Designing a minibinder against a metal/formaldehyde-sensitive transcriptional repressor

The target, a metal/formaldehyde-sensitive transcriptional repressor: MSHLTHPEDKSALLSRIRRLKGQIEAIERAVEADRDCGGILHLVASVRGAVSGLTAELIESHLAHHIREVDDPEARRRGAEELSKALRIYLK

The starting minibinder, 66 residues long: MLEEIREKLRELIEEAVKNGEEIDESSSAEFIAEVFLQNGYSPDYGEDNYDEIYDIFDEVLAEIQQ

In silico complex, binder last:
Amino acid sequence: MSHLTHPEDKSALLSRIRRLKGQIEAIERAVEADRDCGGILHLVASVRGAVSGLTAELIESHLAHHIREVDDPEARRRGAEELSKALRIYLK
Amino acid sequence: MLEEIREKLRELIEEAVKNGEEIDESSSAEFIAEVFLQNGYSPDYGEDNYDEIYDIFDEVLAEIQQ
């Protein structure tokens, strides 16, 4: 089960998500307004950066809270296995 | 190049505020895209430096709104 247990990590993730929603809305507005393709491509590049940043934040949060800060060796091993599975999905 | 982007963002945001536009963090994507378009910057640079550029936007906006 995915666990975003720390309020600060949840707040940071939600902030990134909120900004990403705004970026998608900016693309929608640009398309509706028939803005030039160059401008839209820059908006799309920002979305790609935002998704990359969100992915990095999730990986860092998992590493901190389910591996680095875990004292029980068996629980730490399970945390590492979960991260390994997630990485195979995101990096294929 | 980040300092150049900061200067260009400041100019664009200040002009918009002078013209009565309401600007907050939700405006960031459009301002950044416009700076990149006007100056011929690479979309890859915007993607690769996303966090730094959006931090710059937030800093500039905060300075202007003081």

The site is largely helical. One stretch of the target presents the positively charged R16, R19 and R29, along with Q23 and A26. Another presents H42, L43 and R48 among small residues such as G38, S46, G49 and A50. The binder meets this surface with its second and third helices. All structures and binding changes here are computed predictions, not measurements.

1. What does E25D do in the binder's second helix? The variant comes out ahead in the prediction and becomes the best design so far. Glutamate and aspartate both form a salt bridge with the target's R19. The shorter side chain may hold its charge with less flexibility, but the contacts alone do not explain the gain.

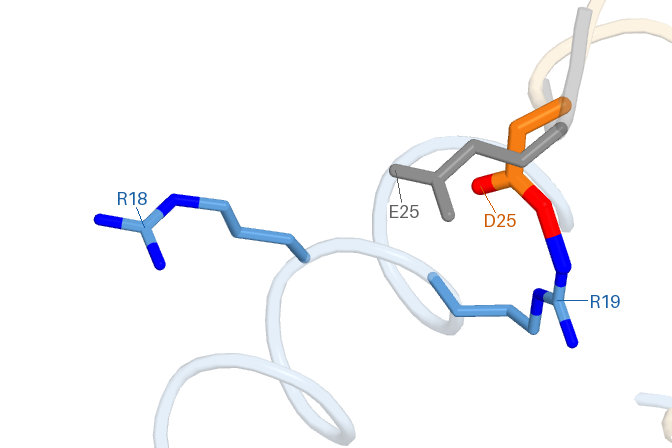
E25D beside the target's R18 and R19, with the old side chain gray, the new one orange and target residues blue. The close-ups each come from a single predicted structure, whose polar contacts are dashed; the text follows the consensus of the predictions, so the two can differ.

2. How does E47S fare in the third helix? Predicted binding is weaker, so E47 stays. The glutamate lies against the target's A45 and R48 and pairs with the arginine's charge, whereas serine makes only a backbone-to-backbone hydrogen bond with target G49. The binder also shifts: its D25 trades target R19 for R18, and its A33 and F36 leave target H42. The lost charge pair and the rearrangement may both contribute.

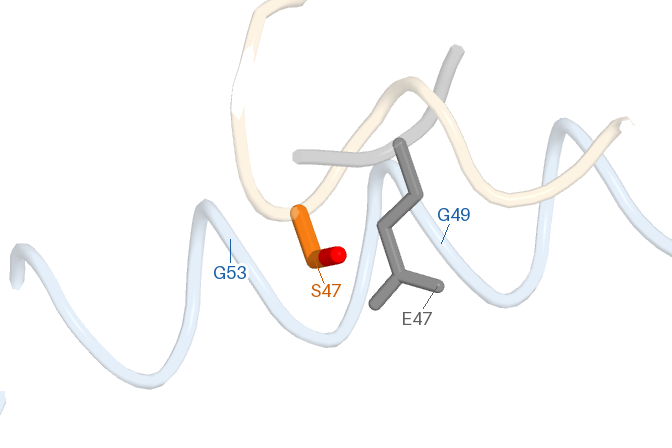
E47S near the target's G49 and G53, with the old binder laid onto the new pose.

3. What follows from F36L in the second helix? The prediction is essentially unchanged, and F36 is retained. Leucine rests against the target's H42 as phenylalanine does, while nearby contacts come and go. This contact does not appear to require an aromatic ring.

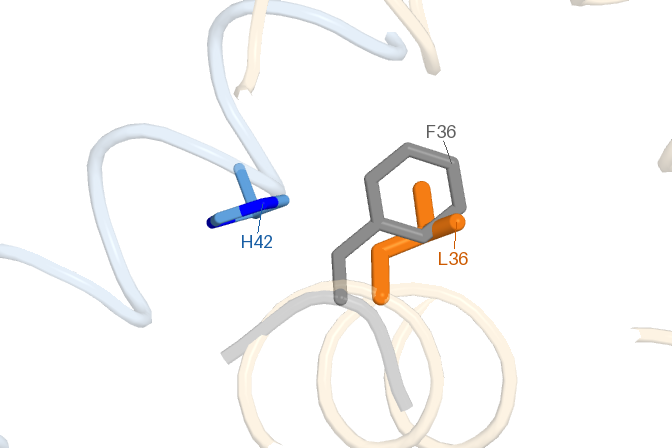
F36L beside the target's H42.

4. What happens when G46L adds a side chain to the third helix? The modelled interface improves, and the substitution is carried forward. Glycine has no consistent contact with the target, while leucine reaches its H42 and A45. The added nonpolar packing probably outweighs the losses elsewhere, including the salt bridge from binder D25 to target R19. Leucine also generally suits a helix better than glycine.

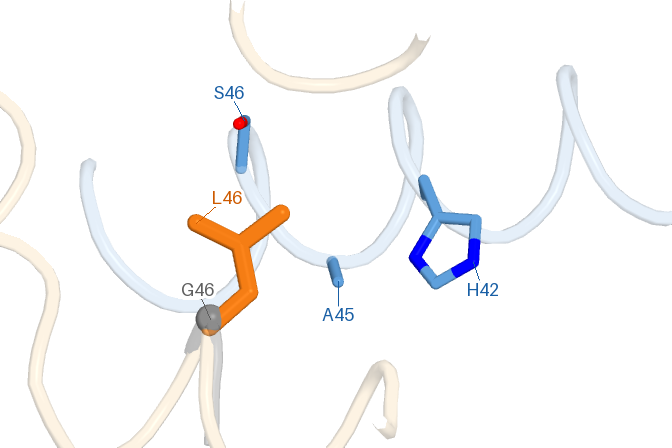
G46L with the target's H42, A45 and S46.

5. What is the effect of E30R, a charge reversal in the second helix? The variant is level with the best design so far in the prediction and is not adopted. Glutamate touches the target's A26 and forms a salt bridge with its R29; arginine merely grazes its L43. The binder's D24 takes up a salt bridge with target R29, which may compensate.

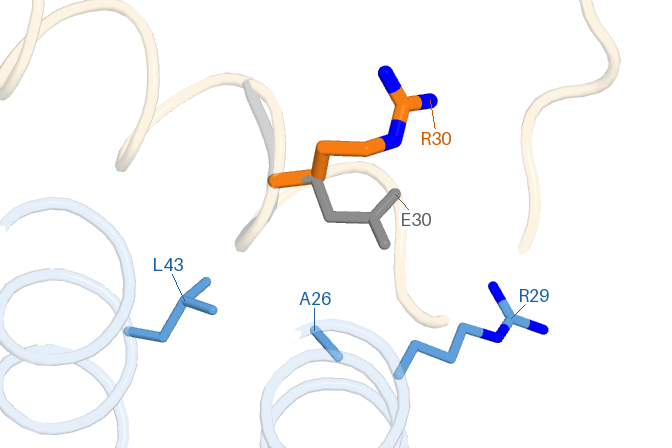
E30R with the target's A26, R29 and L43.

6. How does the interface respond to Y50D in the third helix? The variant is predicted to bind far worse and is set aside. Tyrosine hydrogen-bonds to the target's Q23 and covers its S46, G49 and A50. Aspartate still touches target G49, hydrogen-bonds to S46 and pairs with R19, while the binder's D58 loses its own bridge to that arginine. A likely cost is placing a charge against a patch of small, uncharged residues, where new polar contacts may not repay the loss of surrounding water.

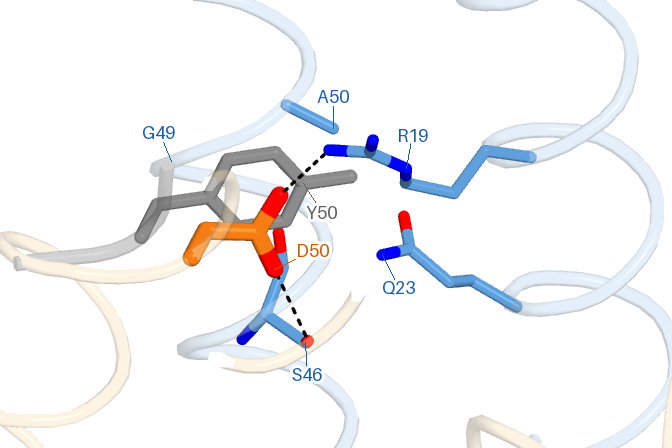
Y50D with the target's R19, Q23, S46, G49 and A50.

7. What comes of D58E, which lengthens an acidic side chain in the third helix? The modelled interface deteriorates, so D58 remains. Aspartate forms a salt bridge with the target's R19, but glutamate finds no lasting partner. The binder's Y54 also loses its hydrogen bond and packing with target S46. Since the charge is the same, geometry seems to matter here.

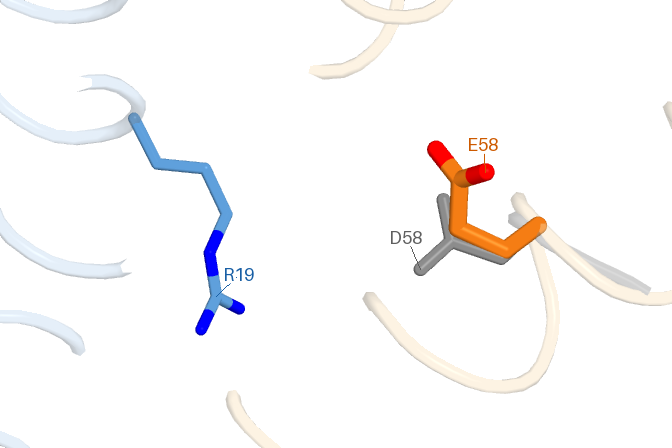
D58E beside the target's R19.

8. Where does L37E, in the second helix, leave the design? Predicted binding is about the same, and L37 is kept. Leucine lies over the target's G38 and G39, whereas glutamate sits near the like charge of its D36. Both differences look unfavorable, so the contacts do not account for the tolerance.

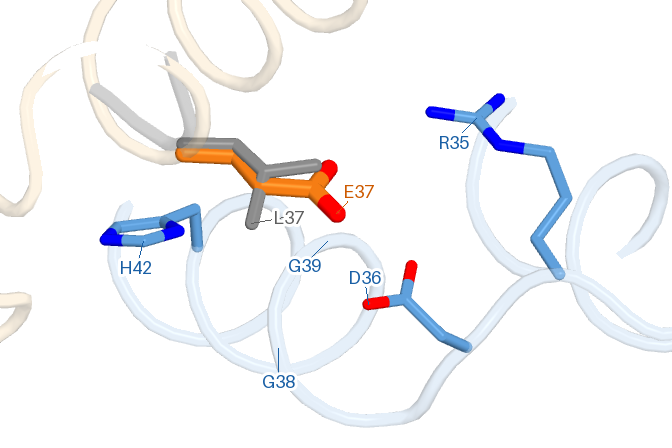
L37E with the target's R35, D36, G38, G39 and H42.

9. What does D25L do to the best design so far? It makes no appreciable difference to the prediction, and D25 stays. At this stage the aspartate only skims the target's G22, and leucine only brushes its R19. There appears to be little contact to lose, and little is gained.

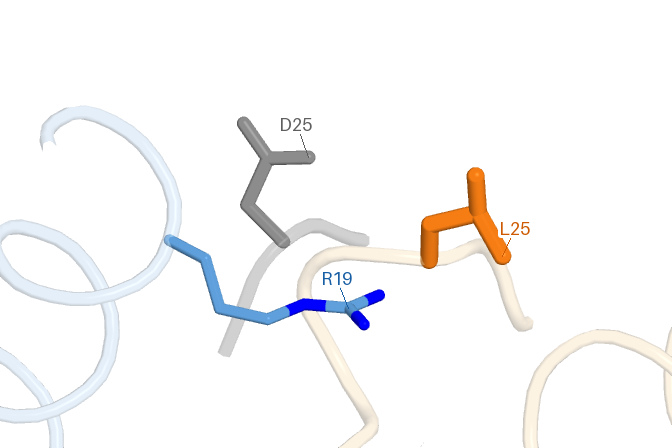
D25L near the target's R19, with the old binder laid onto the new pose.

10. How does Y54H fare in the third helix? It comes out far behind in the prediction and is dropped. Tyrosine presses against the target's R19 and S46 and hydrogen-bonds to its Q23 and S46. Histidine keeps only the hydrogen bond to S46. The smaller ring probably cannot span the two stretches of the target as tyrosine does with its ring and hydroxyl.

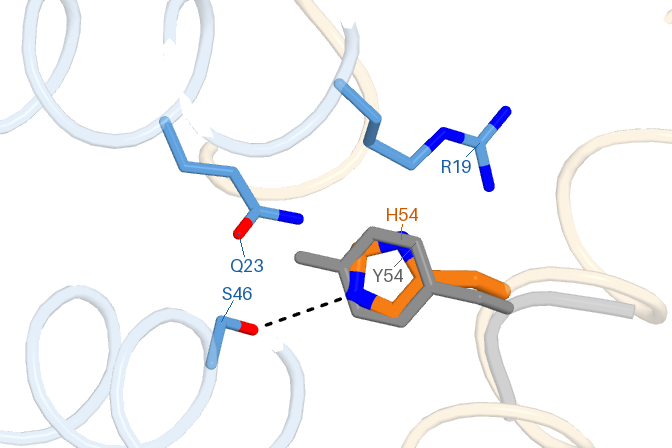
Y54H with the target's R19, Q23 and S46.

11. What happens with F36T, which introduces a small polar side chain? The modelled interface holds about level, and F36 remains. A hydrogen bond to the target's H42 replaces the packing against it. Meanwhile, binder L37 reaches that histidine and binder D25 regains its salt bridge with target R19, which may offset the missing ring.

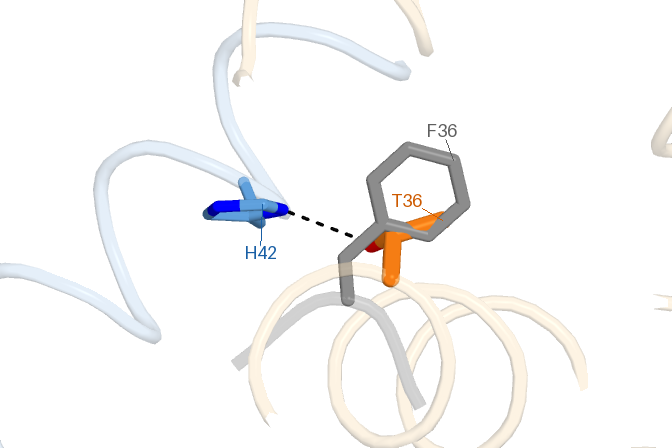
F36T beside the target's H42.

12. What is the result of S26V in the second helix? Predicted binding is stronger, and this variant becomes the best design so far. Serine touches the target's G22 and hydrogen-bonds to its R29, while valine nestles among the target's G22, E25, A26 and R29. Binder D25 regains packing and a salt bridge with target R19, although binder E30 loses its bridge to target R29. The branched nonpolar group plausibly fills the space above the target's glycine and alanine better than serine does.

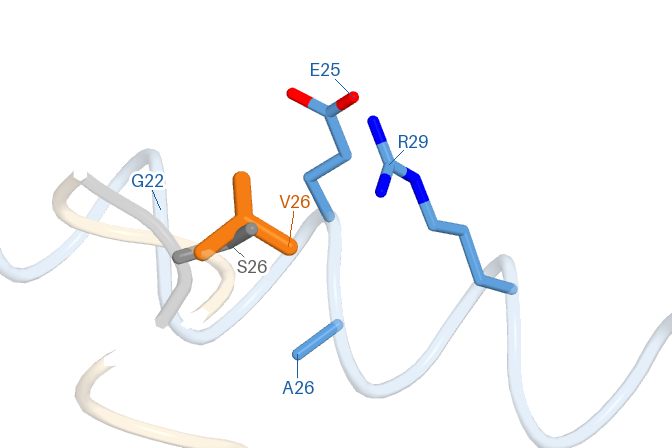
S26V with the target's G22, E25, A26 and R29.

13. What follows from P43A at the start of the third helix? The variant is predicted to bind about as well, and P43 is retained. Proline sits against the target's H42, while alanine makes only glancing contact with its L41, H42 and A45. The proline's packing seems dispensable, perhaps because other binder residues also surround the histidine.

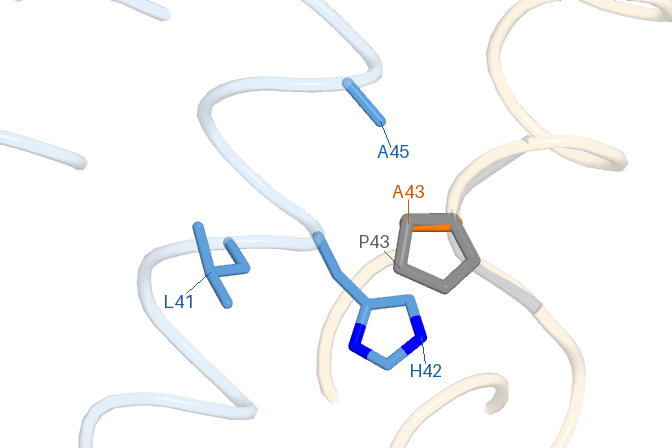
P43A with the target's L41, H42 and A45.

14. How does the interface respond to Y50V? The prediction stays roughly even, and Y50 is kept. Valine still covers the target's S46 and G49 but gives up the hydrogen bond to its Q23 and the contact with its A50. Set beside Y50D, this suggests that the large predicted loss there owes more to introducing a charge than to removing the ring.

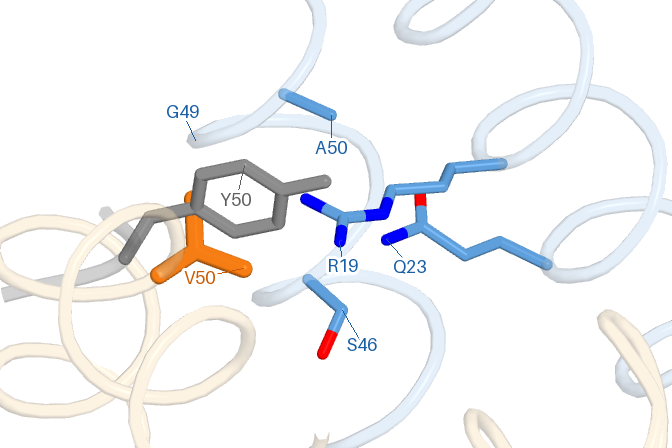
Y50V with the target's R19, Q23, S46, G49 and A50.

15. What does S42R do in the loop before the third helix? Predicted binding hardly moves, so S42 stays. Serine and arginine alike only graze the target's H42, and the new charge finds no partner. Binder L46 gains contact with target S46, to no evident benefit.

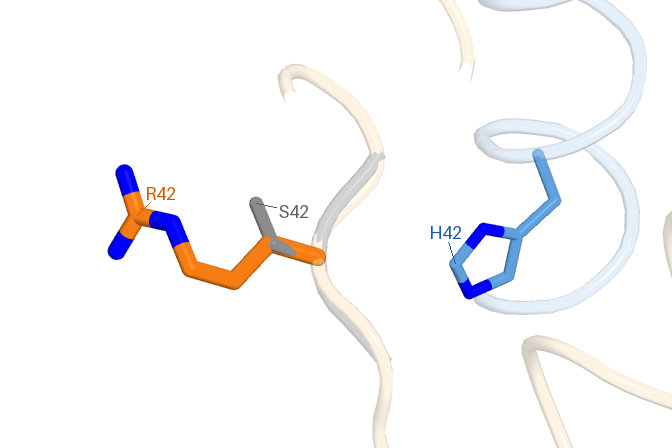
S42R beside the target's H42.

16. What comes of S42L at the same loop position? The variant is neither ahead nor behind in the prediction and is not adopted. Like serine, leucine scarcely reaches the target's H42. The position probably lies too far toward the edge of the interface for these side chains to matter.

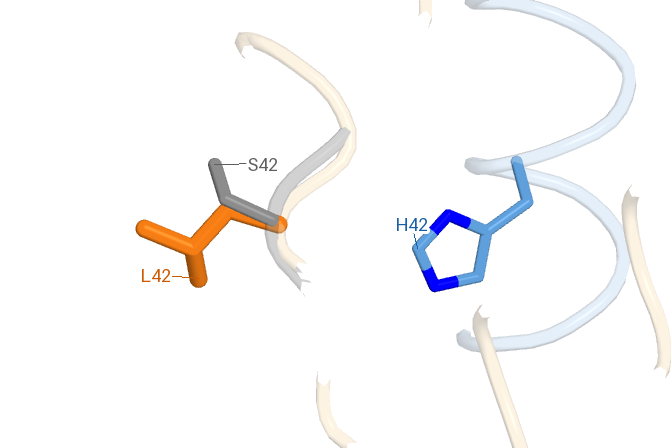
S42L beside the target's H42.

The best design overall carries E25D+S26V+G46L. It is predicted to bind far better than the starting design, and its interface is modelled with confidence.

Its sequence: MLEEIREKLRELIEEAVKNGEEIDDVSSAEFIAEVFLQNGYSPDYLEDNYDEIYDIFDEVLAEIQQ

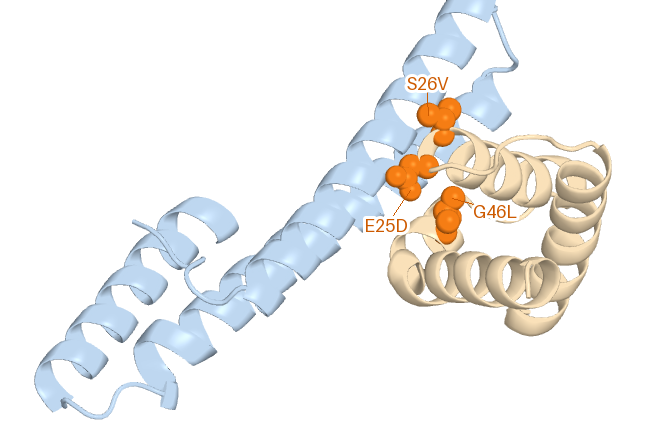
The whole final complex, with the target pale blue, the binder pale orange and the side chains of E25D+S26V+G46L as orange spheres.

The predictions favor a binder that lays uncharged side chains over this target's small residues and meets its arginines with acids. Nonpolar packing is rewarded at binder position 26, where valine covers the target's G22 and A26, and at position 46, where leucine meets its H42 and A45. At position 54 the predictions strongly prefer tyrosine, which links the target's R19, Q23 and S46, to histidine. Position 50 accepts tyrosine or valine over the target's S46 and G49.

Among the binder's acids, the predictions favor glutamate at 47, facing target R48, and aspartate at 58, facing target R19. Aspartate is also preferred to glutamate at 25, although leucine does about as well as aspartate in a later design. The binder's D51 pairs with target R16, but no variant tests it. Binder positions 30, 36, 37, 42 and 43 tolerate the substitutions tried, without predicted gain. The changes to avoid, according to the predictions, are putting a negative charge at 50, shrinking Y54 to histidine, trading E47 for serine and lengthening D58 to glutamate.